# Fitting a helical minibinder to elongation factor Tu

A protein surface made of β-strands and loops poses a mixed chemical problem. Hydrophobic side chains lie among charges and exposed backbone groups, and a binder that covers the former must compensate for the water it strips from the latter. Here the surface belonged to elongation factor Tu from Capnocytophaga, possibly a single domain of it, and the binder was a helical protein of 66 residues.

Target sequence: MRINANLFLYKEGRKTPFSNGYRPLFSINGKNYSGEIHLKDRNYLSPGEKSIVKIVFFHDYLELQVGEILYFSEDTRIILGEIEVLEID

Starting binder sequence: MSLLDQLKSVRTPEEAVEFGNALLEDGSLEEVVEAAEYVRKNAQKYPPGQLRLVRIYLESAFRRRQ

Structure prediction before any mutation:
Amino acid sequence: MRINANLFLYKEGRKTPFSNGYRPLFSINGKNYSGEIHLKDRNYLSPGEKSIVKIVFFHDYLELQVGEILYFSEDTRIILGEIEVLEID
Amino acid sequence: MSLLDQLKSVRTPEEAVEFGNALLEDGSLEEVVEAAEYVRKNAQKYPPGQLRLVRIYLESAFRRRQ
Repeated sequence: MRINANLFLYKEGRKTPFSNGYRPLFSINGKNYSGEIHLKDRNYLSPGEKSIVKIVFFHDYLELQVGEILYFSEDTRIILGEIEVLEID
Repeated sequence: MSLLDQLKSVRTPEEAVEFGNALLEDGSLEEVVEAAEYVRKNAQKYPPGQLRLVRIYLESAFRRRQ
């Protein structure tokens, strides 16, 4: 399942930027799903930055809505950032 | 059914997600280490996509337990 989203990486989230192919966990309806993040027009996204990204989830059928806010993490404890769903492909 | 037994039977994306979330919620460090060793030794038994997904959950579970 593929979406376009506005991603915000919190300033206090990661210590370092991430690059194309970053696969954090997204909390969706009480479960954690991995999605691969693809950056546009840049190679890295740094803490505190926002960007419109494409996200490819491994799972094919997620119940998502345009405008929905999802949080992502690497350990399911510390929230590293958020996305707003802009378009569902 | 143990987490290791569940891991041995993972084939579909849904099964990988169920295993991954069970591991995150209930997996002890010892169980996470055991699962990681099983995957390392038995990677060829999994479809490539589910192998990648299981590894993502294992990495997250290690981070969560440390």

All structures and outcomes below were predicted by computation, and none was checked in the laboratory. Each trial altered the best binder so far, called the baseline, and was compared with it.

## Helix 2 and the start of helix 4

The first trial put methionine in place of Leu24, in helix 2, and the variant was inferior by the score. Neither it nor the starting design could be placed on the target with confidence, so no contact explained the difference. The starting design remained the baseline.

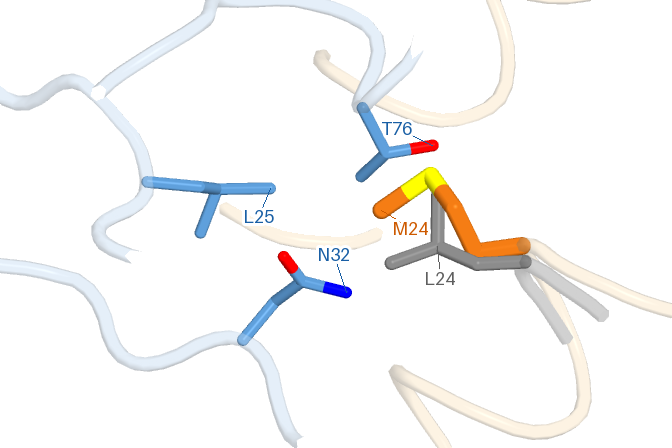
Methionine (orange) in place of Leu24 (gray), with target Leu25, Asn32 and Thr76 in blue. Each close-up shows one of several predicted models, with close polar atoms joined by dashes; the description keeps to bonds found in a majority of the models.

Alanine in place of Val17, in helix 2, was tried together with glutamate in place of Gly49, in helix 4, and predicted affinity rose sharply. The binder now had a defined position, with Ala17 against target Tyr33 and Glu49 grazing target Phe58. A smaller residue at 17 may have let the helix approach the aromatic ring, and replacing a flexible glycine may have steadied helix 4, but the two effects were not separated. Both changes entered the baseline.

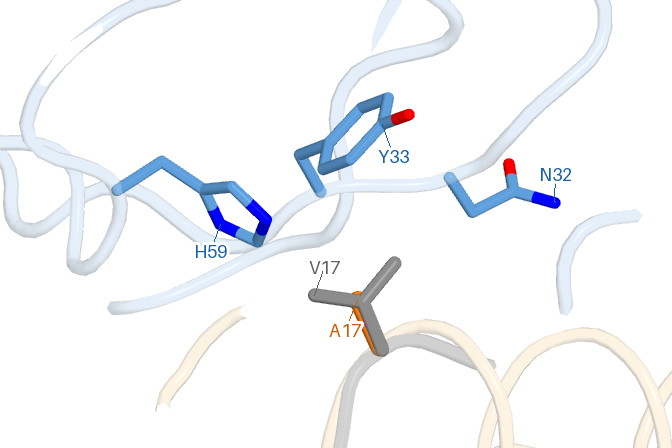
Alanine in place of Val17, with target Asn32, Tyr33 and His59.

## The polar rim and the C-terminus

Tyrosine in place of Glu25, combined with alanine in place of Arg63, was predicted to be strongly deleterious. In the baseline, Glu25 on helix 2 formed a salt bridge with target Lys31, and Arg63 on helix 4 formed one with target Glu74. Neutral side chains could not reproduce these pairings, and the variant had no reliable binding position. Either loss, or both, could have been responsible.

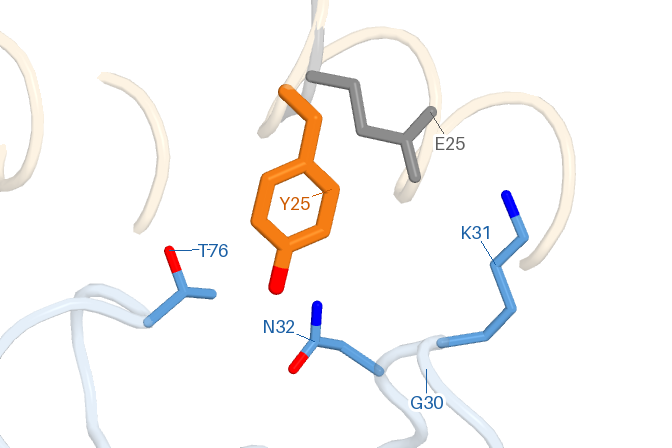
Tyrosine in place of Glu25, overlaid on the earlier pose, with target Gly30, Lys31, Asn32 and Thr76.

With tryptophan in place of Gln66, the binder's terminal residue, predicted affinity fell steeply. The glutamine had only brushed target Arg77, and the tryptophan found no consistent partner. Losing so slight a contact did not readily explain so large an effect.

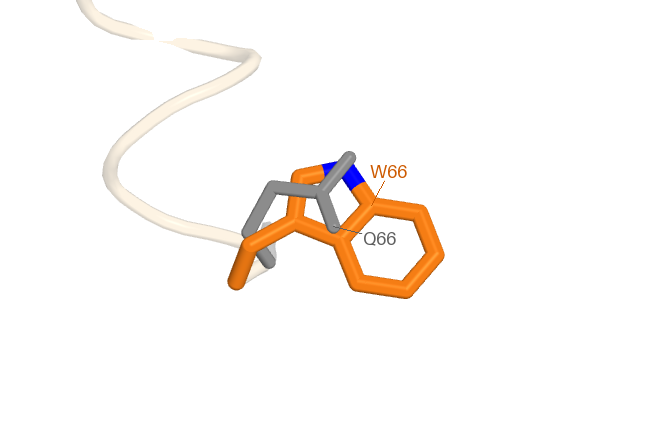
Tryptophan in place of the binder's Gln66.

Tyrosine in place of Glu49 gave a design far inferior by the score. Glu49 lay just within reach of target Phe58, and an aromatic ring might in principle have extended that contact, yet the complex could no longer be modelled with confidence. The glutamate's charge or helix-forming tendency may have mattered more than its marginal contact.

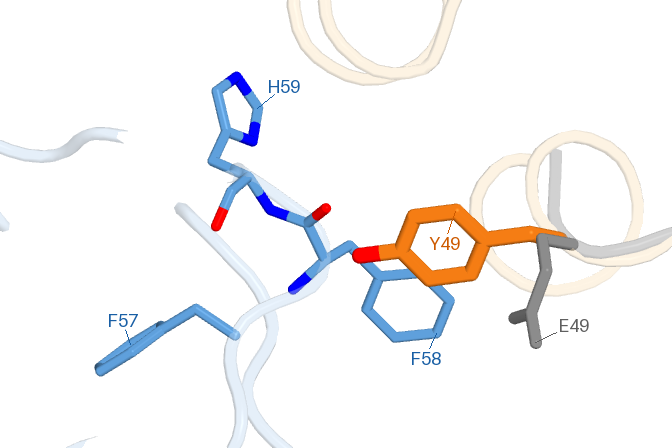
Tyrosine in place of Glu49, overlaid on the earlier pose, with target Phe57, Phe58 and His59.

Glutamine in place of Arg64, near the end of helix 4, was predicted to be beneficial. Both residues hydrogen-bonded to target Thr76, lay against target Arg77 and bonded to that arginine through their own backbone, so the contacts alone did not account for the gain. One inference is that glutamine kept these interactions while removing a positive charge from beside another. Gln64 was carried forward.

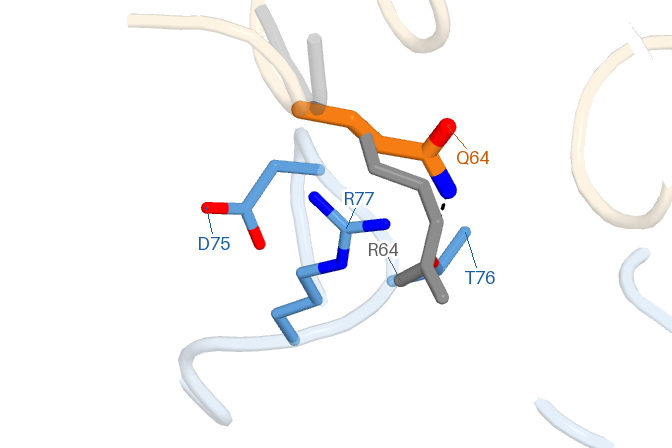
Glutamine in place of Arg64, with target Asp75, Thr76 and Arg77.

The next trial paired aspartate in place of Glu25 with tyrosine in place of Gln64, and predicted affinity fell greatly. Asp25, although shorter by a methylene group, still formed the salt bridge with target Lys31. Tyr64 kept the packing and backbone hydrogen bond with target Arg77 but lost the bond to target Thr76. That loss was a plausible cause, though poorer geometry at the shortened salt bridge could not be excluded.

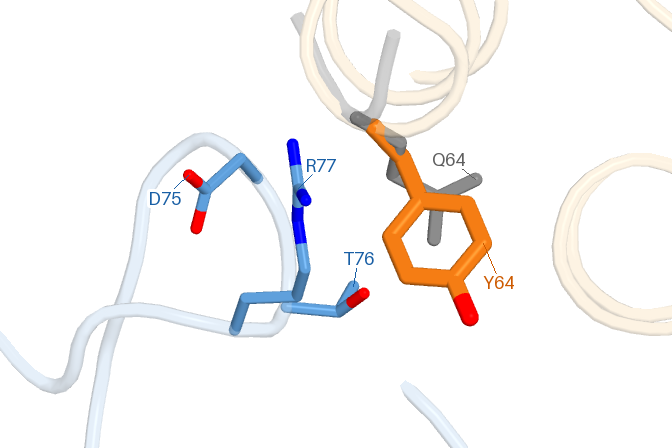
Tyrosine in place of Gln64, with target Asp75, Thr76 and Arg77.

## The nonpolar contacts

Lysine in place of Leu24 was predicted to be highly deleterious. The leucine had rested against target Thr76, whereas the lysine variant had no dependable placement. A charged amine is costly to remove from water, which probably made it a poor substitute at a packing position.

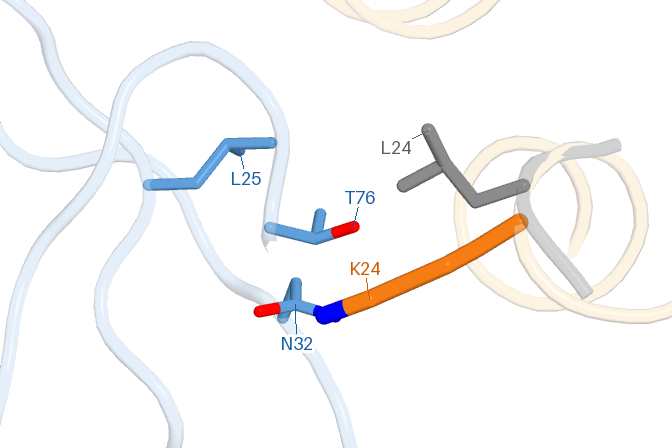
Lysine in place of Leu24, overlaid on the earlier pose, with target Leu25, Asn32 and Thr76.

When methionine stood in place of Leu53, in helix 4, the design was much inferior by the score. Both side chains lay against target Phe58, but the surrounding contacts shifted. Binder Glu49 and Arg52 now packed against the same ring, and Gln64 gained a hydrogen bond to the backbone of target Thr76. Meanwhile, binder Leu24 lost its packing with target Thr76, as did binder Arg63 with target Asp75. The branched leucine may have seated the whole binder more favorably than the longer, more flexible methionine.

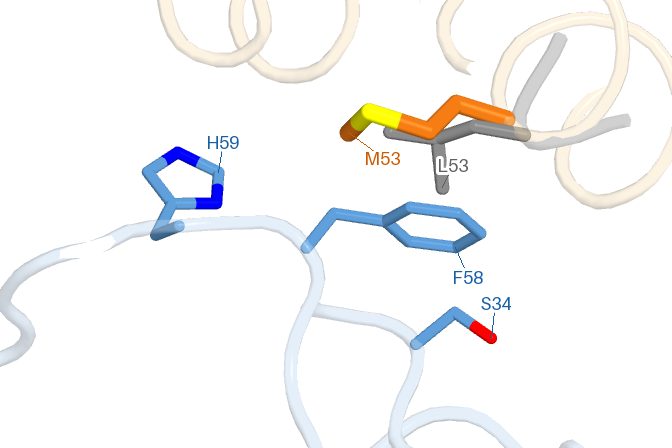
Methionine in place of Leu53, with target Ser34, Phe58 and His59.

Phenylalanine in place of Tyr57, a turn farther along, made predicted affinity fall sharply. The tyrosine had covered target Leu25 and hydrogen-bonded to the backbone of target Asn32. Phenylalanine touched both residues but lost the bond, and a new hydrogen bond from binder Asn21 to target Asn32 did not compensate. Since the two side chains differ only by a hydroxyl, that group appeared to be an important link to the target strand.

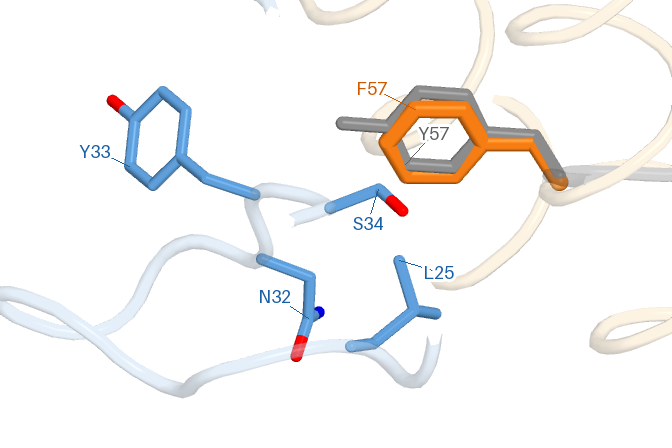
Phenylalanine in place of Tyr57, with target Leu25, Asn32, Tyr33 and Ser34.

Proline in place of Ile56 was predicted to be severely deleterious. The isoleucine had nestled among target Arg23, Leu25, Ser34 and Phe58, and without it no convincing complex emerged. Proline offers less reach and lacks the amide hydrogen needed within a helix, so it probably both emptied this site and distorted helix 4.

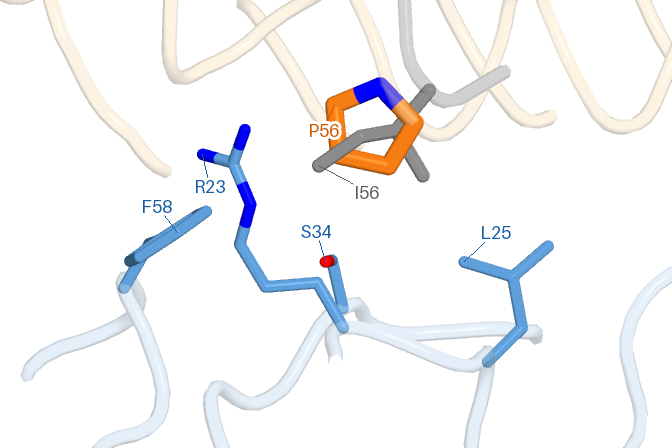
Proline in place of Ile56, with target Arg23, Leu25, Ser34 and Phe58.

## The target's loops

With methionine in place of Pro13, early in helix 2, predicted affinity fell. Proline had contacted both Phe58 and His59 in a target loop, whereas methionine retained only the phenylalanine contact. Proline is well tolerated in the first turn of a helix, and its compact ring seemed to fit this loop better than an extended chain.

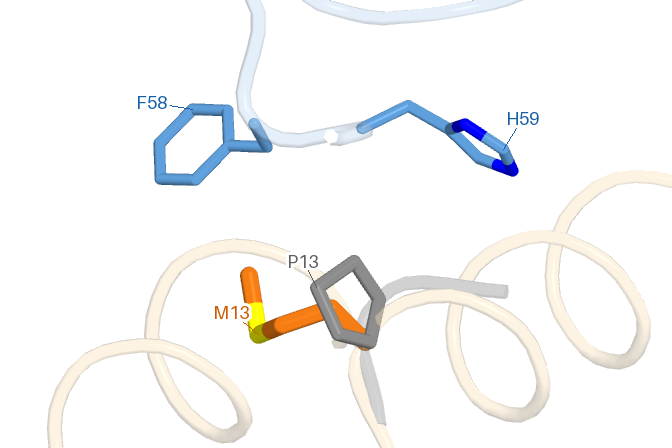
Methionine in place of Pro13, with target Phe58 and His59.

Histidine in place of Arg63 proved far inferior by the score. Arginine had lain along target Glu74 and Asp75, forming a salt bridge with the former, while histidine merely skimmed target Asp75 and Arg77. Being shorter and mostly uncharged at neutral pH, histidine presumably offered neither the reach nor the charge that suited this acidic stretch.

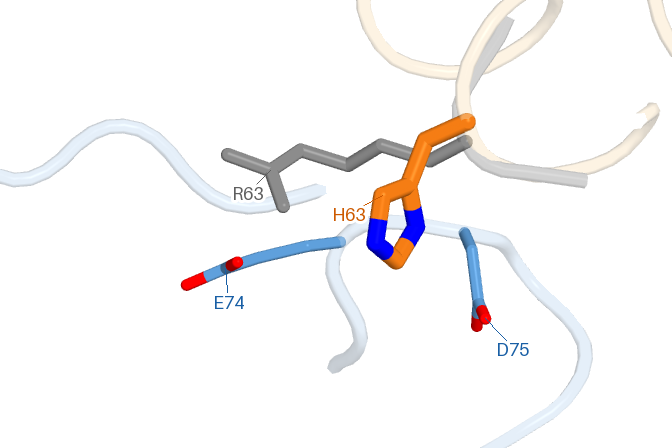
Histidine in place of Arg63, with target Glu74 and Asp75.

## The strand face and its borders

Glutamate in place of Asn21, in helix 2, was predicted to be strongly deleterious. The asparagine had fitted against target Lys31 and Asn32 and hydrogen-bonded to the latter's backbone. With glutamate, the binding position became uncertain, despite the nearby positive lysine. An amide can donate a hydrogen bond and a carboxylate cannot, which, along with the added length, may explain the result.

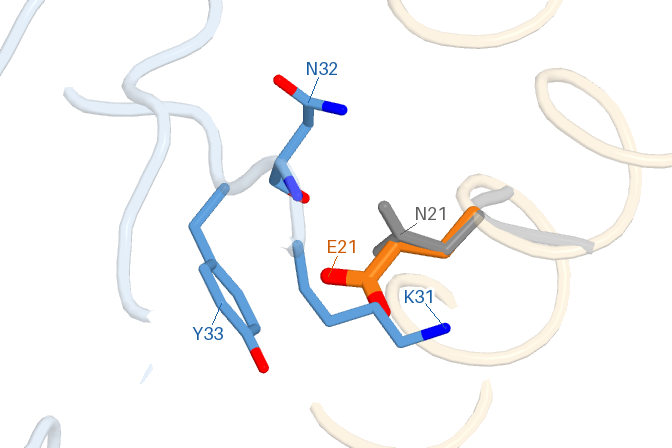
Glutamate in place of Asn21, overlaid on the earlier pose, with target Lys31, Asn32 and Tyr33.

Putting methionine in place of Glu14 brought a large fall in predicted affinity. Glutamate had packed against target His59, but methionine made only glancing contact with that residue and target Tyr61. The neighboring binder residue Pro13 gained a backbone hydrogen bond to target His59 and lost its packing with target Phe58. The start of helix 2 appeared to have settled less favorably against the loop.

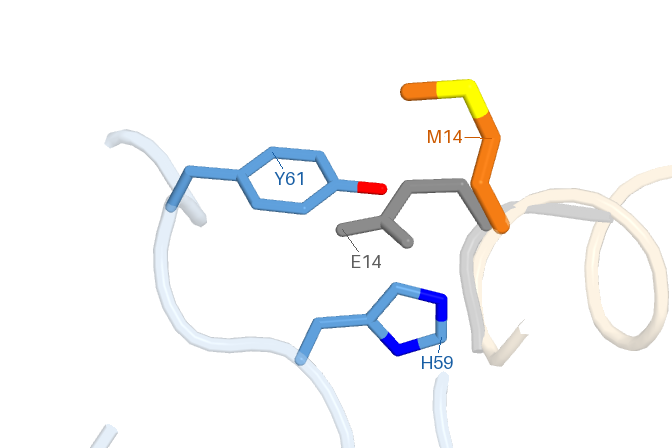
Methionine in place of Glu14, with target His59 and Tyr61.

Alanine in place of Tyr57 was greatly inferior by the score. A methyl group could supply neither the ring that covered target Leu25 nor the hydroxyl that reached the backbone of target Asn32, and the binder could not be positioned reliably. Phenylalanine had at least preserved a defined complex, suggesting that ring and hydroxyl each contributed.

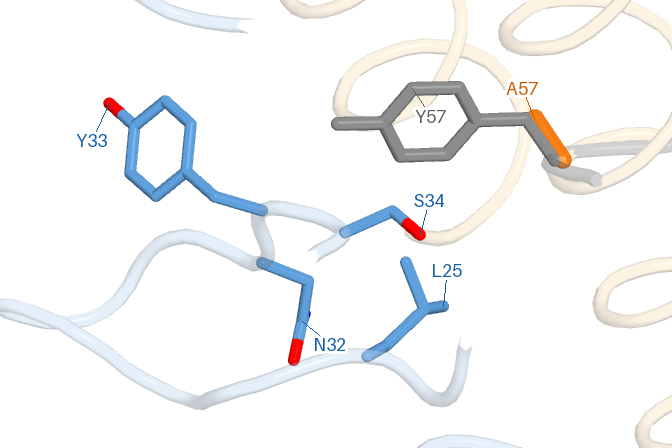
Alanine in place of Tyr57, overlaid on the earlier pose, with target Leu25, Asn32, Tyr33 and Ser34.

Glutamine in place of Arg52 was then combined with leucine in place of Tyr57, and predicted affinity fell steeply. Arg52 had touched target Arg23, bringing like charges together, so a neutral residue might have eased repulsion. The variant, however, had no well-defined binding position. Loss of the tyrosine was the likelier cause, given the other trials at 57, but the effect of Gln52 alone remained unknown.

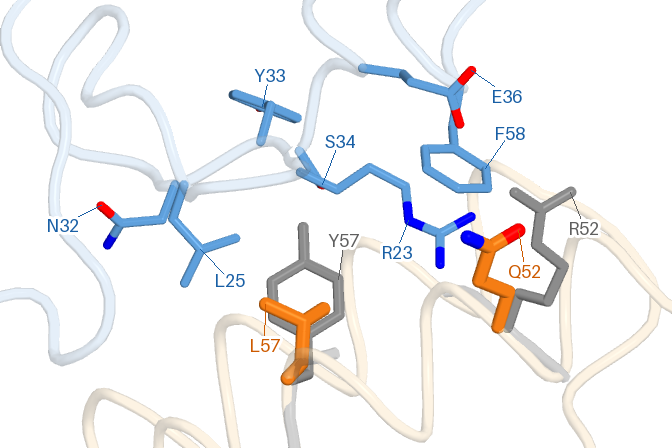
Leucine in place of Tyr57 and glutamine in place of Arg52, overlaid on the earlier pose, with target residues including Arg23, Leu25, Asn32 and Phe58.

Alanine in place of Ser60, in helix 4, was superior by the score. Serine had hydrogen-bonded to the backbone of target Glu74. Alanine gave up that bond and lightly touched target Leu25, Glu74 and Asp75, while binder Arg52 gained packing against target Phe58. The serine's bond may not have repaid the cost of dehydrating its hydroxyl, and alanine also favors a helix more strongly. Ala60 joined the baseline.

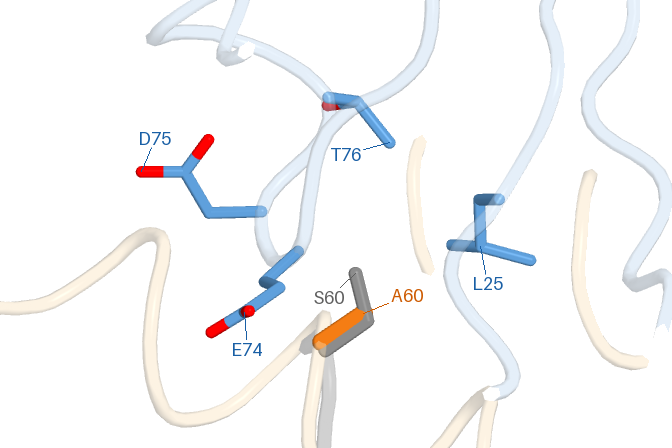
Alanine in place of Ser60, with target Leu25, Glu74, Asp75 and Thr76.

Tryptophan in place of Leu24 was predicted to be highly deleterious. The large ring kept the contact with target Thr76 and also reached target Leu25 and Asn32. However, binder Glu25 lost its salt bridge with target Lys31, Ile56 parted from target Leu25, and Tyr57 moved its hydrogen bond from the backbone of target Asn32 to that of target Ser34, against which it now packed. The added bulk seemed to gain local contact by displacing interactions elsewhere.

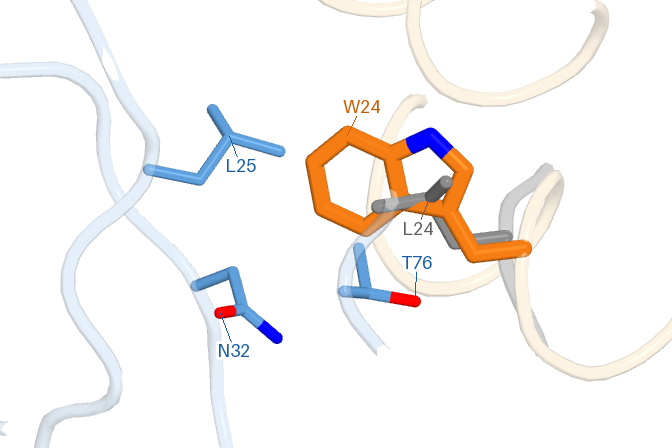
Tryptophan in place of Leu24, with target Leu25, Asn32 and Thr76.

## The interface as a whole

The best design carried alanine in place of Val17, glutamate in place of Gly49, alanine in place of Ser60 and glutamine in place of Arg64. It was far superior to the starting design by the score, and its interface was predicted with confidence.

Final binder sequence: MSLLDQLKSVRTPEEAAEFGNALLEDGSLEEVVEAAEYVRKNAQKYPPEQLRLVRIYLEAAFRQRQ

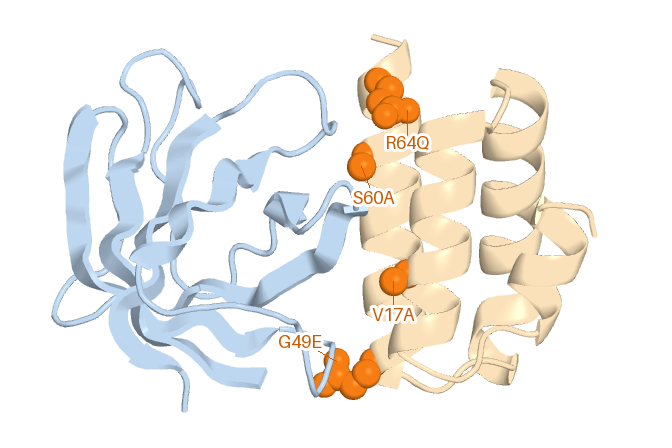
The final complex, with the target in pale blue, the binder in pale orange and the side chains that differ from the start as orange spheres.

The predictions favored a binder that presented two helices with closely fitted nonpolar side chains. On helix 4, Leu53 and Ile56 met target Phe58, while Tyr57 supplied both a ring for target Leu25 and a hydroxyl for the backbone of target Asn32. On helix 2, Pro13 and Glu14 lay against the loop bearing target His59, and a medium-sized, branched Leu24 met target Thr76. Alanine was preferred to serine at binder position 60, and Ala17 and Glu49 were favored as a pair.

Around this center, the predictions favored matched polar groups: an amide at binder position 21 for the backbone of target Asn32, an acid at 25 for target Lys31, a long cation at 63 for target Glu74, and a neutral amide at 64 beside target Thr76 and Arg77. They disfavored proline in the middle of helix 4, an acid at 21, lysine at 24 and loss of the tyrosine at 57. They also weighed against longer or bulkier side chains, such as methionine at 53 or tryptophan at 24, that brought new contacts at the expense of established ones.